Researcher: The target is DNA-directed RNA polymerases I, II, and III subunit RPABC1, from Fungi incertae sedis.

Target sequence: MDPNNNEATRLWRVYRTAHQMVHDRGYAVTQAELDMDLDSFKRTFAPSGDVDRDQLTFVVQKKDDPTDQLLVFFPKDPSVGVKPLRVYVERMAQQQIPKGICIYQKNMTSSANKVIQSLPSKHTLESFQENELLVNITHHVLVPKHEVLTPDEKATLLQRYRLKETQLPRIQHSDPVARYYGLKRGQVVKILRESETAGRYVSYRLCI

Starting minibinder sequence: MSKEEEIEEGLKIVKERLGASDEEIKELREKMKKFKSPDEVLDYLAKKYGEEAVEALFALVIILFYALQ

In silico complex, binder last:
């Protein structure tokens, strides 16, 4: 058994899913980044056999707004407490990037979570355990396509059907798909389903 | 939305969490502009309000420090 080979394969899968995830959120990701295979990953990030998780850190920008950037971190610390969290927050602040994703190995401490919850409204630091990203859950055949509505699209939807926001079915912000898309409370997601009996149909859910 | 509005939002949160006066927040803003690193701001706040208060706020303080540079 080669534990370094297993870790490199594992990190490649996580890295690939992370790029797919930010791509699906509307960030620019090249086809080369989306299609990176294990051999290319190892040549780039494990030339000596070991992967330095700090080198996996990447930044992306929105396709329609290059000033809207997102940093993605891969902490070396299995448990992310306030000390490593400070490093990531300082990097975000220095680069003026208010959005981050921390892909942790084991856990975020309660102190780290409290710090994240204290951030001002424009600043977010999301967290995922790397196990959650070993596969892309949105590629599963039973998971329908989801599209996050813009505020204008949400307003148009509510006006068109003469609905109050409270009349929409709900999706929890903790739902794995809601987390995949980074849904915030108050956003609406469009769910596109195919049924053999009803054909294609659409439903909407309010994130709570 | 504007940089100034973001700074004022952040300073309001610091004020509320520390129980600080408007004068104390005005002083903090001026000191943040003069300090050379976020460590100096965190040390200043730890001296004045205690280390426990600073532990919960360090991310916001670091963000404000760099926004004011």
């Amino acid at each position: 058994m080669d534990p370094n080979n297993n870790e490199a394969t594992r990190l490649w899968r996580v890295y690939r899913t992370a790029h797919q995830m930010v791509h699906d959120r509307g960030y620019a990701v090249t086809q080369a980044e989306l299609d990176m295979d294990l051999d290319s990953f190892k040549r780039t990030f494990a030339p000596s056999g070991d992967v330095d998780r700090d080198q996996l850190t990447f930044v992306v920008q929105k396709k329609d707004d290059p000033t809207d950037q997102l940093l993605v971190f891969f902490p070396k610390d299995p448990s992310v407490g306030v000390k490593p969290l400070r490093v990531y927050v300082e990097r975000m602040a220095q680069q003026q990037i208010p959005k981050g994703i921390c892909i942790y190995q084991k856990n975020m401490t309660s102190s780290a979570n409290k710090v994240i919850q204290s951030l001002p409204s424009k600043h977010t630091l999301e967290s995922f355990q790397e196990n959650e990203l070993l596969v892309n859950i949105t590629h599963h055949v039973l998971v329908p396509k989801h599209e996050v509505l813009t505020p204008d699209e949400k307003a148009t939807l509510l006006q068109r059907y003469r609905l109050k926001e409270t009349q929409l079915p709900r999706i929890q912000h903790s739902d794995p798909v809601a987390r995949y898309y980074g849904l915030k409370r108050g956003q609406v997601v469009k769910i596109l389903r195919e049924s053999e009996t009803a054909g294609r149909y659409v439903s909407y859910r309010l994130c709570i | 939305m504007s940089k100034e509005e973001e700074i004022e939002e952040g300073l309001k949160i610091v004020k509320e969490r520390l129980g600080a006066s408007d004068e104390e927040i005005k002083e903090l803003r001026e000191k943040m502009k003069k300090f050379k690193s976020p460590d100096e701001v965190l040390d200043y706040l730890a001296k004045k309000y205690g280390e426990e208060a600073v532990e919960a706020l360090f991310a916001l303080v670091i963000i404000l420090f760099y926004a004011l540079q």

Modeller: Every structure and binding outcome here is a computer prediction, not a measurement.

Researcher: In the first round, does D39E favour or disfavour binding?

Modeller: It is predicted to disfavour binding. Binder Asp39, in helix 3, forms a salt bridge with target Arg86. Glutamate keeps the charge, yet the variant has no reliable bound pose, so side-chain length may matter. The starting design remains the reference, which only an improvement replaces.

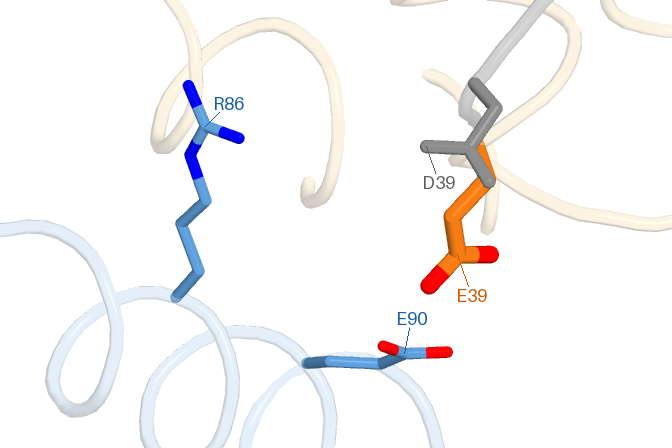
D39E near target Arg86 and Glu90, with the old side chain gray, the new one orange and target residues blue. Each close-up shows one of several predicted models, with close polar atoms joined by dashes; a bond that most other predictions lack is treated as absent in the text.

Researcher: Is the F58M variant a stronger binder?

Modeller: Yes, it is predicted to be far stronger, and becomes the reference. In helix 4, Phe58 rests against target Val82, Arg86 and Val115. Methionine keeps the latter two contacts, while binder Glu55 now meets target Val82 and binder Arg17 gains a hydrogen bond to target Ser118. A slimmer, flexible hydrophobic chain may let the surfaces settle together.

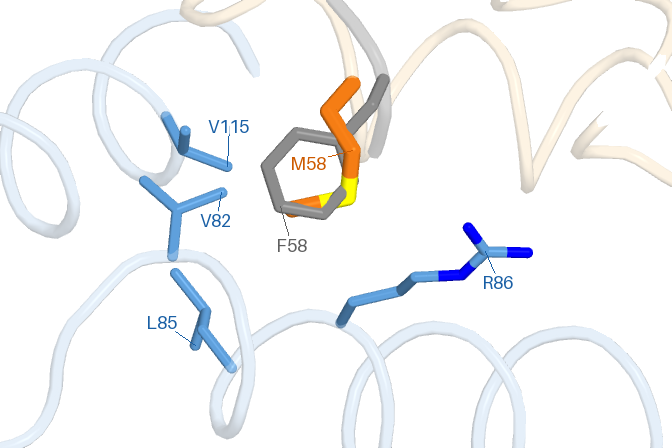
F58M beside target Val82, Leu85, Arg86 and Val115.

Researcher: Is A56T better, worse or the same as the reference?

Modeller: Far worse, by prediction. The backbone of Ala56, in helix 4, hydrogen-bonds to target Ser118. Threonine loses that bond and touches target Lys114, perhaps because its branched side chain shifts the helix.

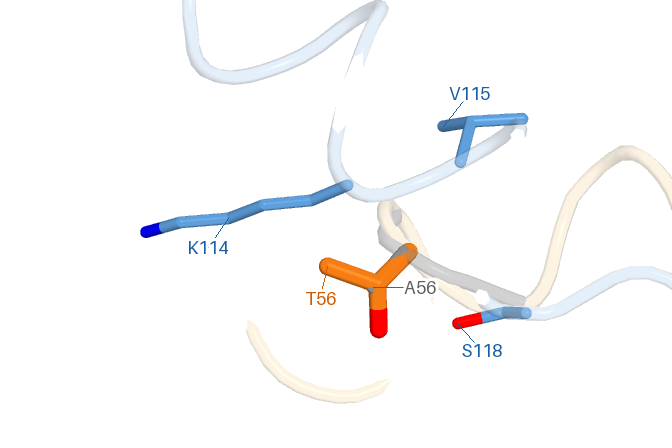
A56T with target Lys114, Val115 and Ser118.

Researcher: How would you describe the impact of I63V?

Modeller: Strongly negative, in the prediction. At this helix 4 position, both isoleucine and valine contact target Pro120 and His123. Elsewhere, binder Ala59 gains contact with target Leu119, but binder Arg17 loses its bond to target Ser118. Removing one carbon may alter how the binder sits.

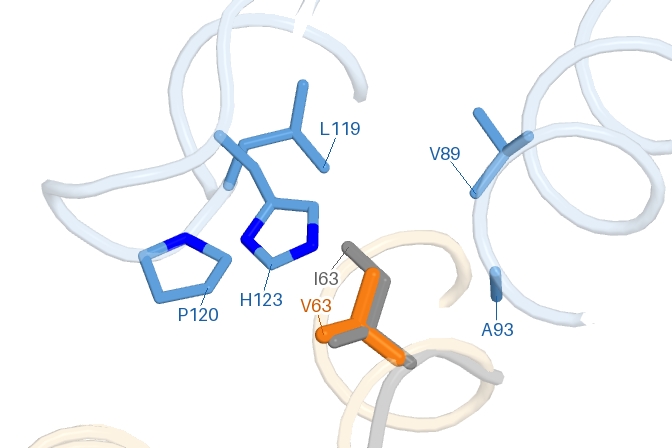
I63V among target Val89, Leu119, Pro120 and His123.

Researcher: Does A56G favour or disfavour binding?

Modeller: It heavily disfavours modelled binding. Where alanine offers a backbone bond to target Ser118, the glycine variant cannot be placed with confidence. Glycine's flexibility may loosen helix 4.

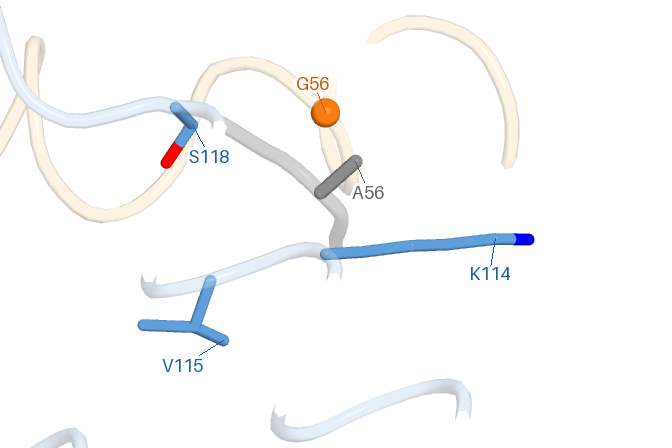
A56G near target Lys114, Val115 and Ser118.

Researcher: Does E9S make a stronger binder?

Modeller: No, it is expected to be much weaker. Glu9, in helix 1, lies against target loop residues Pro120 and Ser121, hydrogen-bonding to the latter's backbone and side chain. The variant has no dependable pose; serine is probably too short to make those bonds.

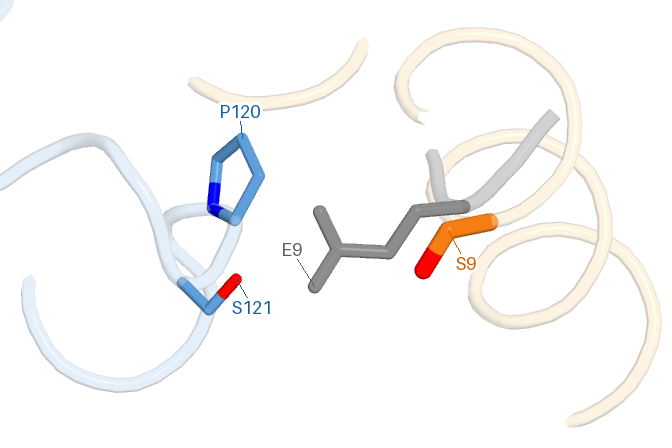
E9S beside target Pro120 and Ser121.

Researcher: How does E6Y compare with the reference?

Modeller: It is computed to be far worse. Glu6, in helix 1, rests against target Lys122 and forms a salt bridge with it. Tyrosine touches target Lys122 and His123 but loses the charge pairing, which seems to matter more than the added contact.

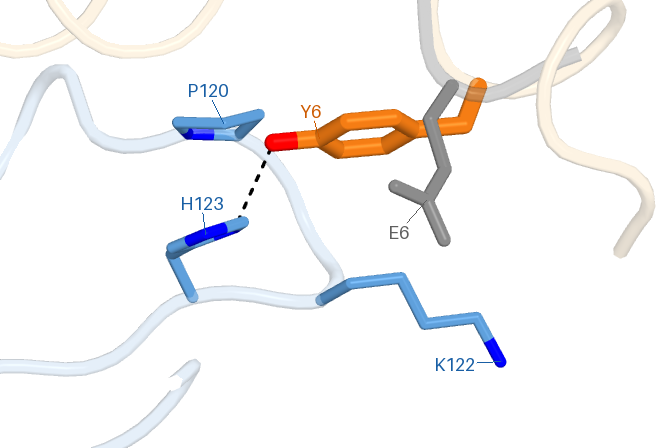
E6Y with target Pro120, Lys122 and His123.

Researcher: What impact does E9D have?

Modeller: A large negative one is predicted. Aspartate retains Glu9's charge but makes no lasting contact, giving up target Pro120 and Ser121. Being one carbon shorter, it suggests that charge without reach is insufficient.

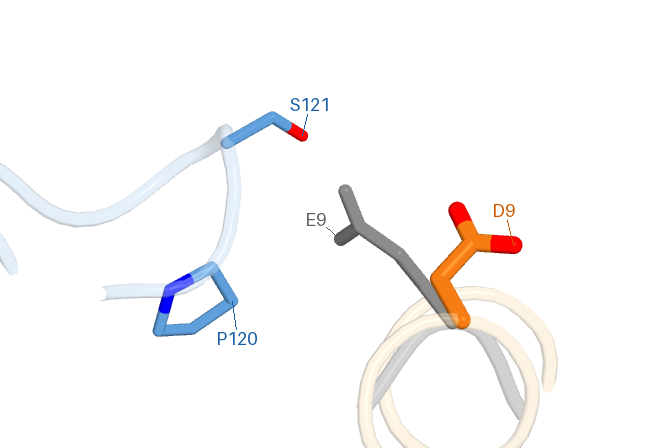
E9D near target Pro120 and Ser121.

Researcher: Does the E55F swap help or hinder binding?

Modeller: It greatly hinders predicted binding. Glu55, in helix 4, leans on target Val82, and with phenylalanine no convincing pose emerges. Although valine is hydrophobic, there may be too little room beside it for a rigid ring.

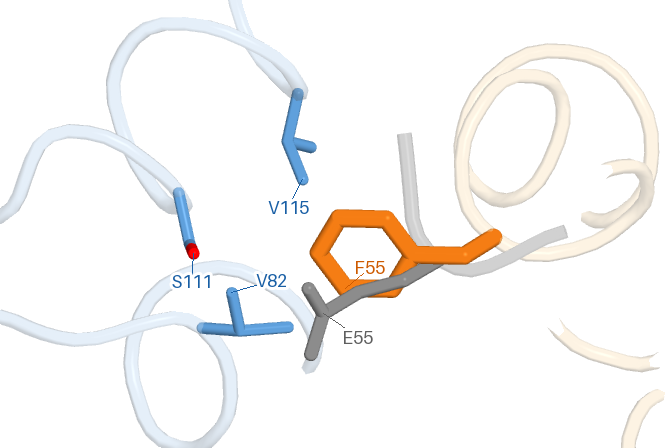
E55F with target Val82, Ser111 and Val115.

Researcher: Is A56E a stronger binder?

Modeller: No, it is modelled as far weaker. Glutamate keeps the backbone bond to target Ser118 and touches target Lys114 without forming a salt bridge. That backbone bond therefore cannot be the whole story. Taken with threonine and glycine, this suggests a need for something both small and helix-friendly.

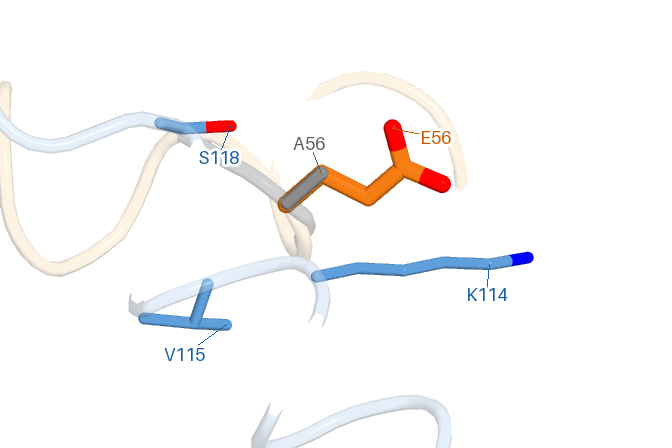
A56E beside target Lys114, Val115 and Ser118.

Researcher: Is P38D better, worse or about the same?

Modeller: Much worse, according to the prediction. Pro38, in helix 3, only grazes target Arg86 and Glu90, and the aspartate variant's placement is uncertain. Repulsion from Glu90 or a change in helix shape is possible, but such light contacts don't settle it.

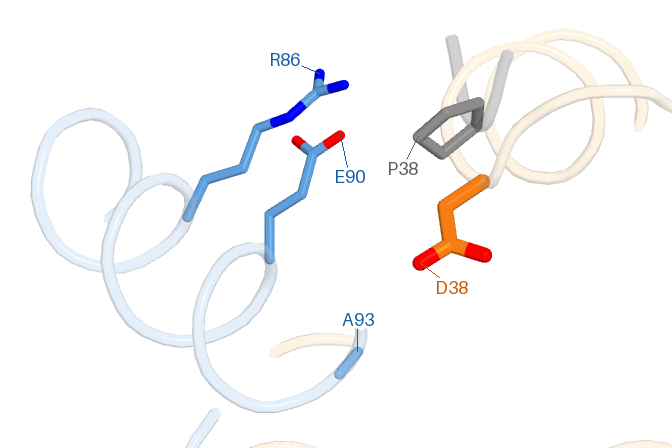
P38D laid onto the earlier design's pose, near target Arg86, Glu90 and Ala93.

Researcher: How would you describe the effect of A59Y?

Modeller: Sharply negative for computed binding. Ala59, in helix 4, nestles against target Val89, whereas tyrosine leaves no trustworthy pose. Its large ring probably cannot fit where a methyl group does.

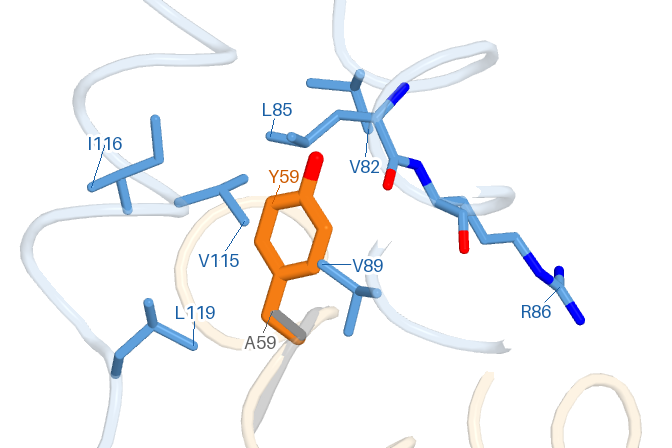
A59Y laid onto the earlier design's pose, among target Leu85, Val89, Val115 and Leu119.

Researcher: Does E9F favour or disfavour binding?

Modeller: It is predicted to disfavour it strongly, with no well-defined pose. Phenylalanine's side chain cannot replace Glu9's hydrogen bonds to target Ser121. Alongside serine and aspartate, it implies that this position needs both length and polarity.

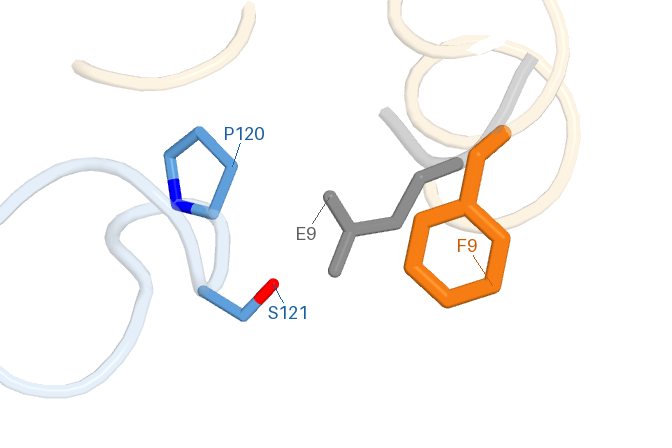
E9F with target Pro120 and Ser121.

Researcher: Does M58E bind more strongly?

Modeller: No, far more weakly in the prediction. Binder Met58 lies against target Arg86 and Val115, while the glutamate variant finds no assured placement. Despite the nearby arginine, burying a charge beside valine is probably costly.

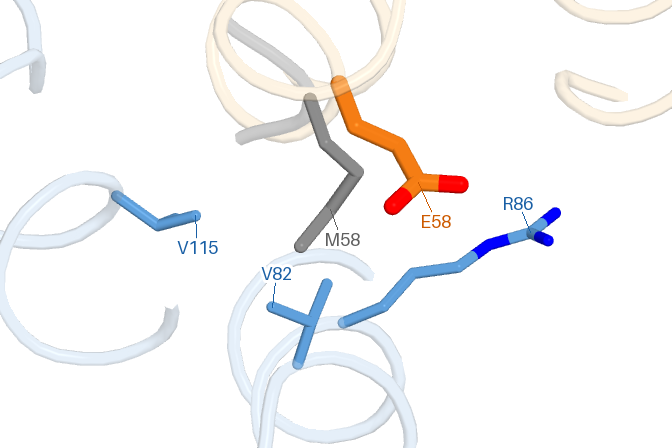
M58E near target Val82, Arg86 and Val115.

Researcher: Is A67L better, worse or the same as the reference?

Modeller: Better, by prediction, so it joins F58M in the new reference. Neither alanine nor leucine at this helix 4 position touches the target consistently, so the contacts don't explain the gain.

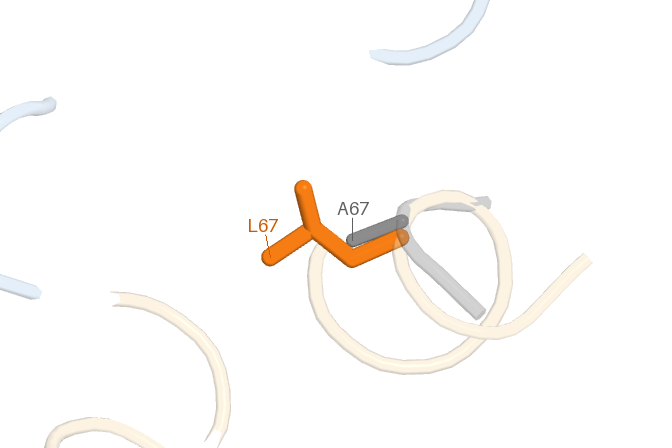
A67L, with no target residue close enough to be drawn.

Researcher: What is the impact of I62D in this round?

Modeller: It is expected to be very negative. Ile62, in helix 4, contacts target Arg86, Val89 and Glu90. Aspartate gains a salt bridge to Arg86 but loses Val89 and puts a negative charge near Glu90. Binder Ile63 picks up target Val89, while binder Met58 loses target Val115. Repulsion and lost hydrophobic packing plausibly outweigh the new bridge.

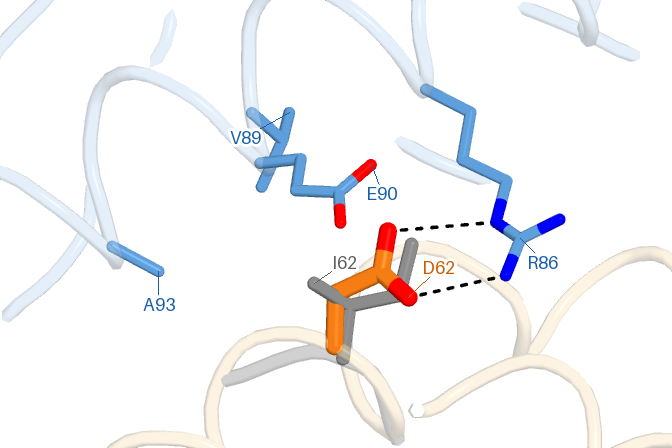
I62D among target Arg86, Val89, Glu90 and Ala93.

Researcher: Which design is best overall?

Modeller: F58M+A67L, which has a confidently modelled interface and is predicted to bind far better than the start.

Its sequence is: MSKEEEIEEGLKIVKERLGASDEEIKELREKMKKFKSPDEVLDYLAKKYGEEAVEALMALVIILFYLLQ

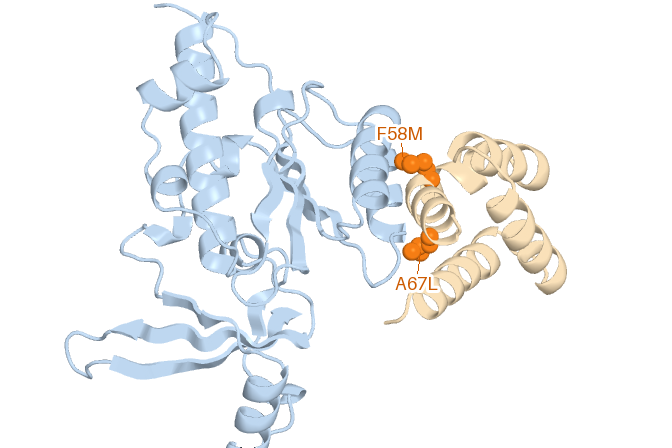
The whole final complex, with the target pale blue, the binder pale orange and the F58M+A67L side chains as orange spheres.

Researcher: What does this target want from a binder?

Modeller: The predictions favour a closely fitted, mostly hydrophobic face on helix 4. That means flexible Met58 against target Arg86 and Val115, Ile62 against Arg86, Val89 and Glu90, and Ile63 against Pro120 and His123. Small alanines suit binder positions 56 and 59, and leucine is preferred at 67 for unclear reasons.

Around that face, they favour acidic binder residues of suitable length: Glu6 for target Lys122, Glu9 for Ser121 and Asp39 for Arg86. Binder Ile13 and Leu60 also touch target Pro120, Arg17 hydrogen-bonds to target Ser118, and Tyr66 to target Glu90 and Gln94, though no swap tests these four positions.

In the binder, the predictions argue against aromatic rings at 6, 9, 55 and 59, new acids at 38, 56, 58 and 62, and glycine or threonine at 56. Even conservative swaps need care, since one carbon less at 9 or 63, or one more at 39, weakens modelled binding.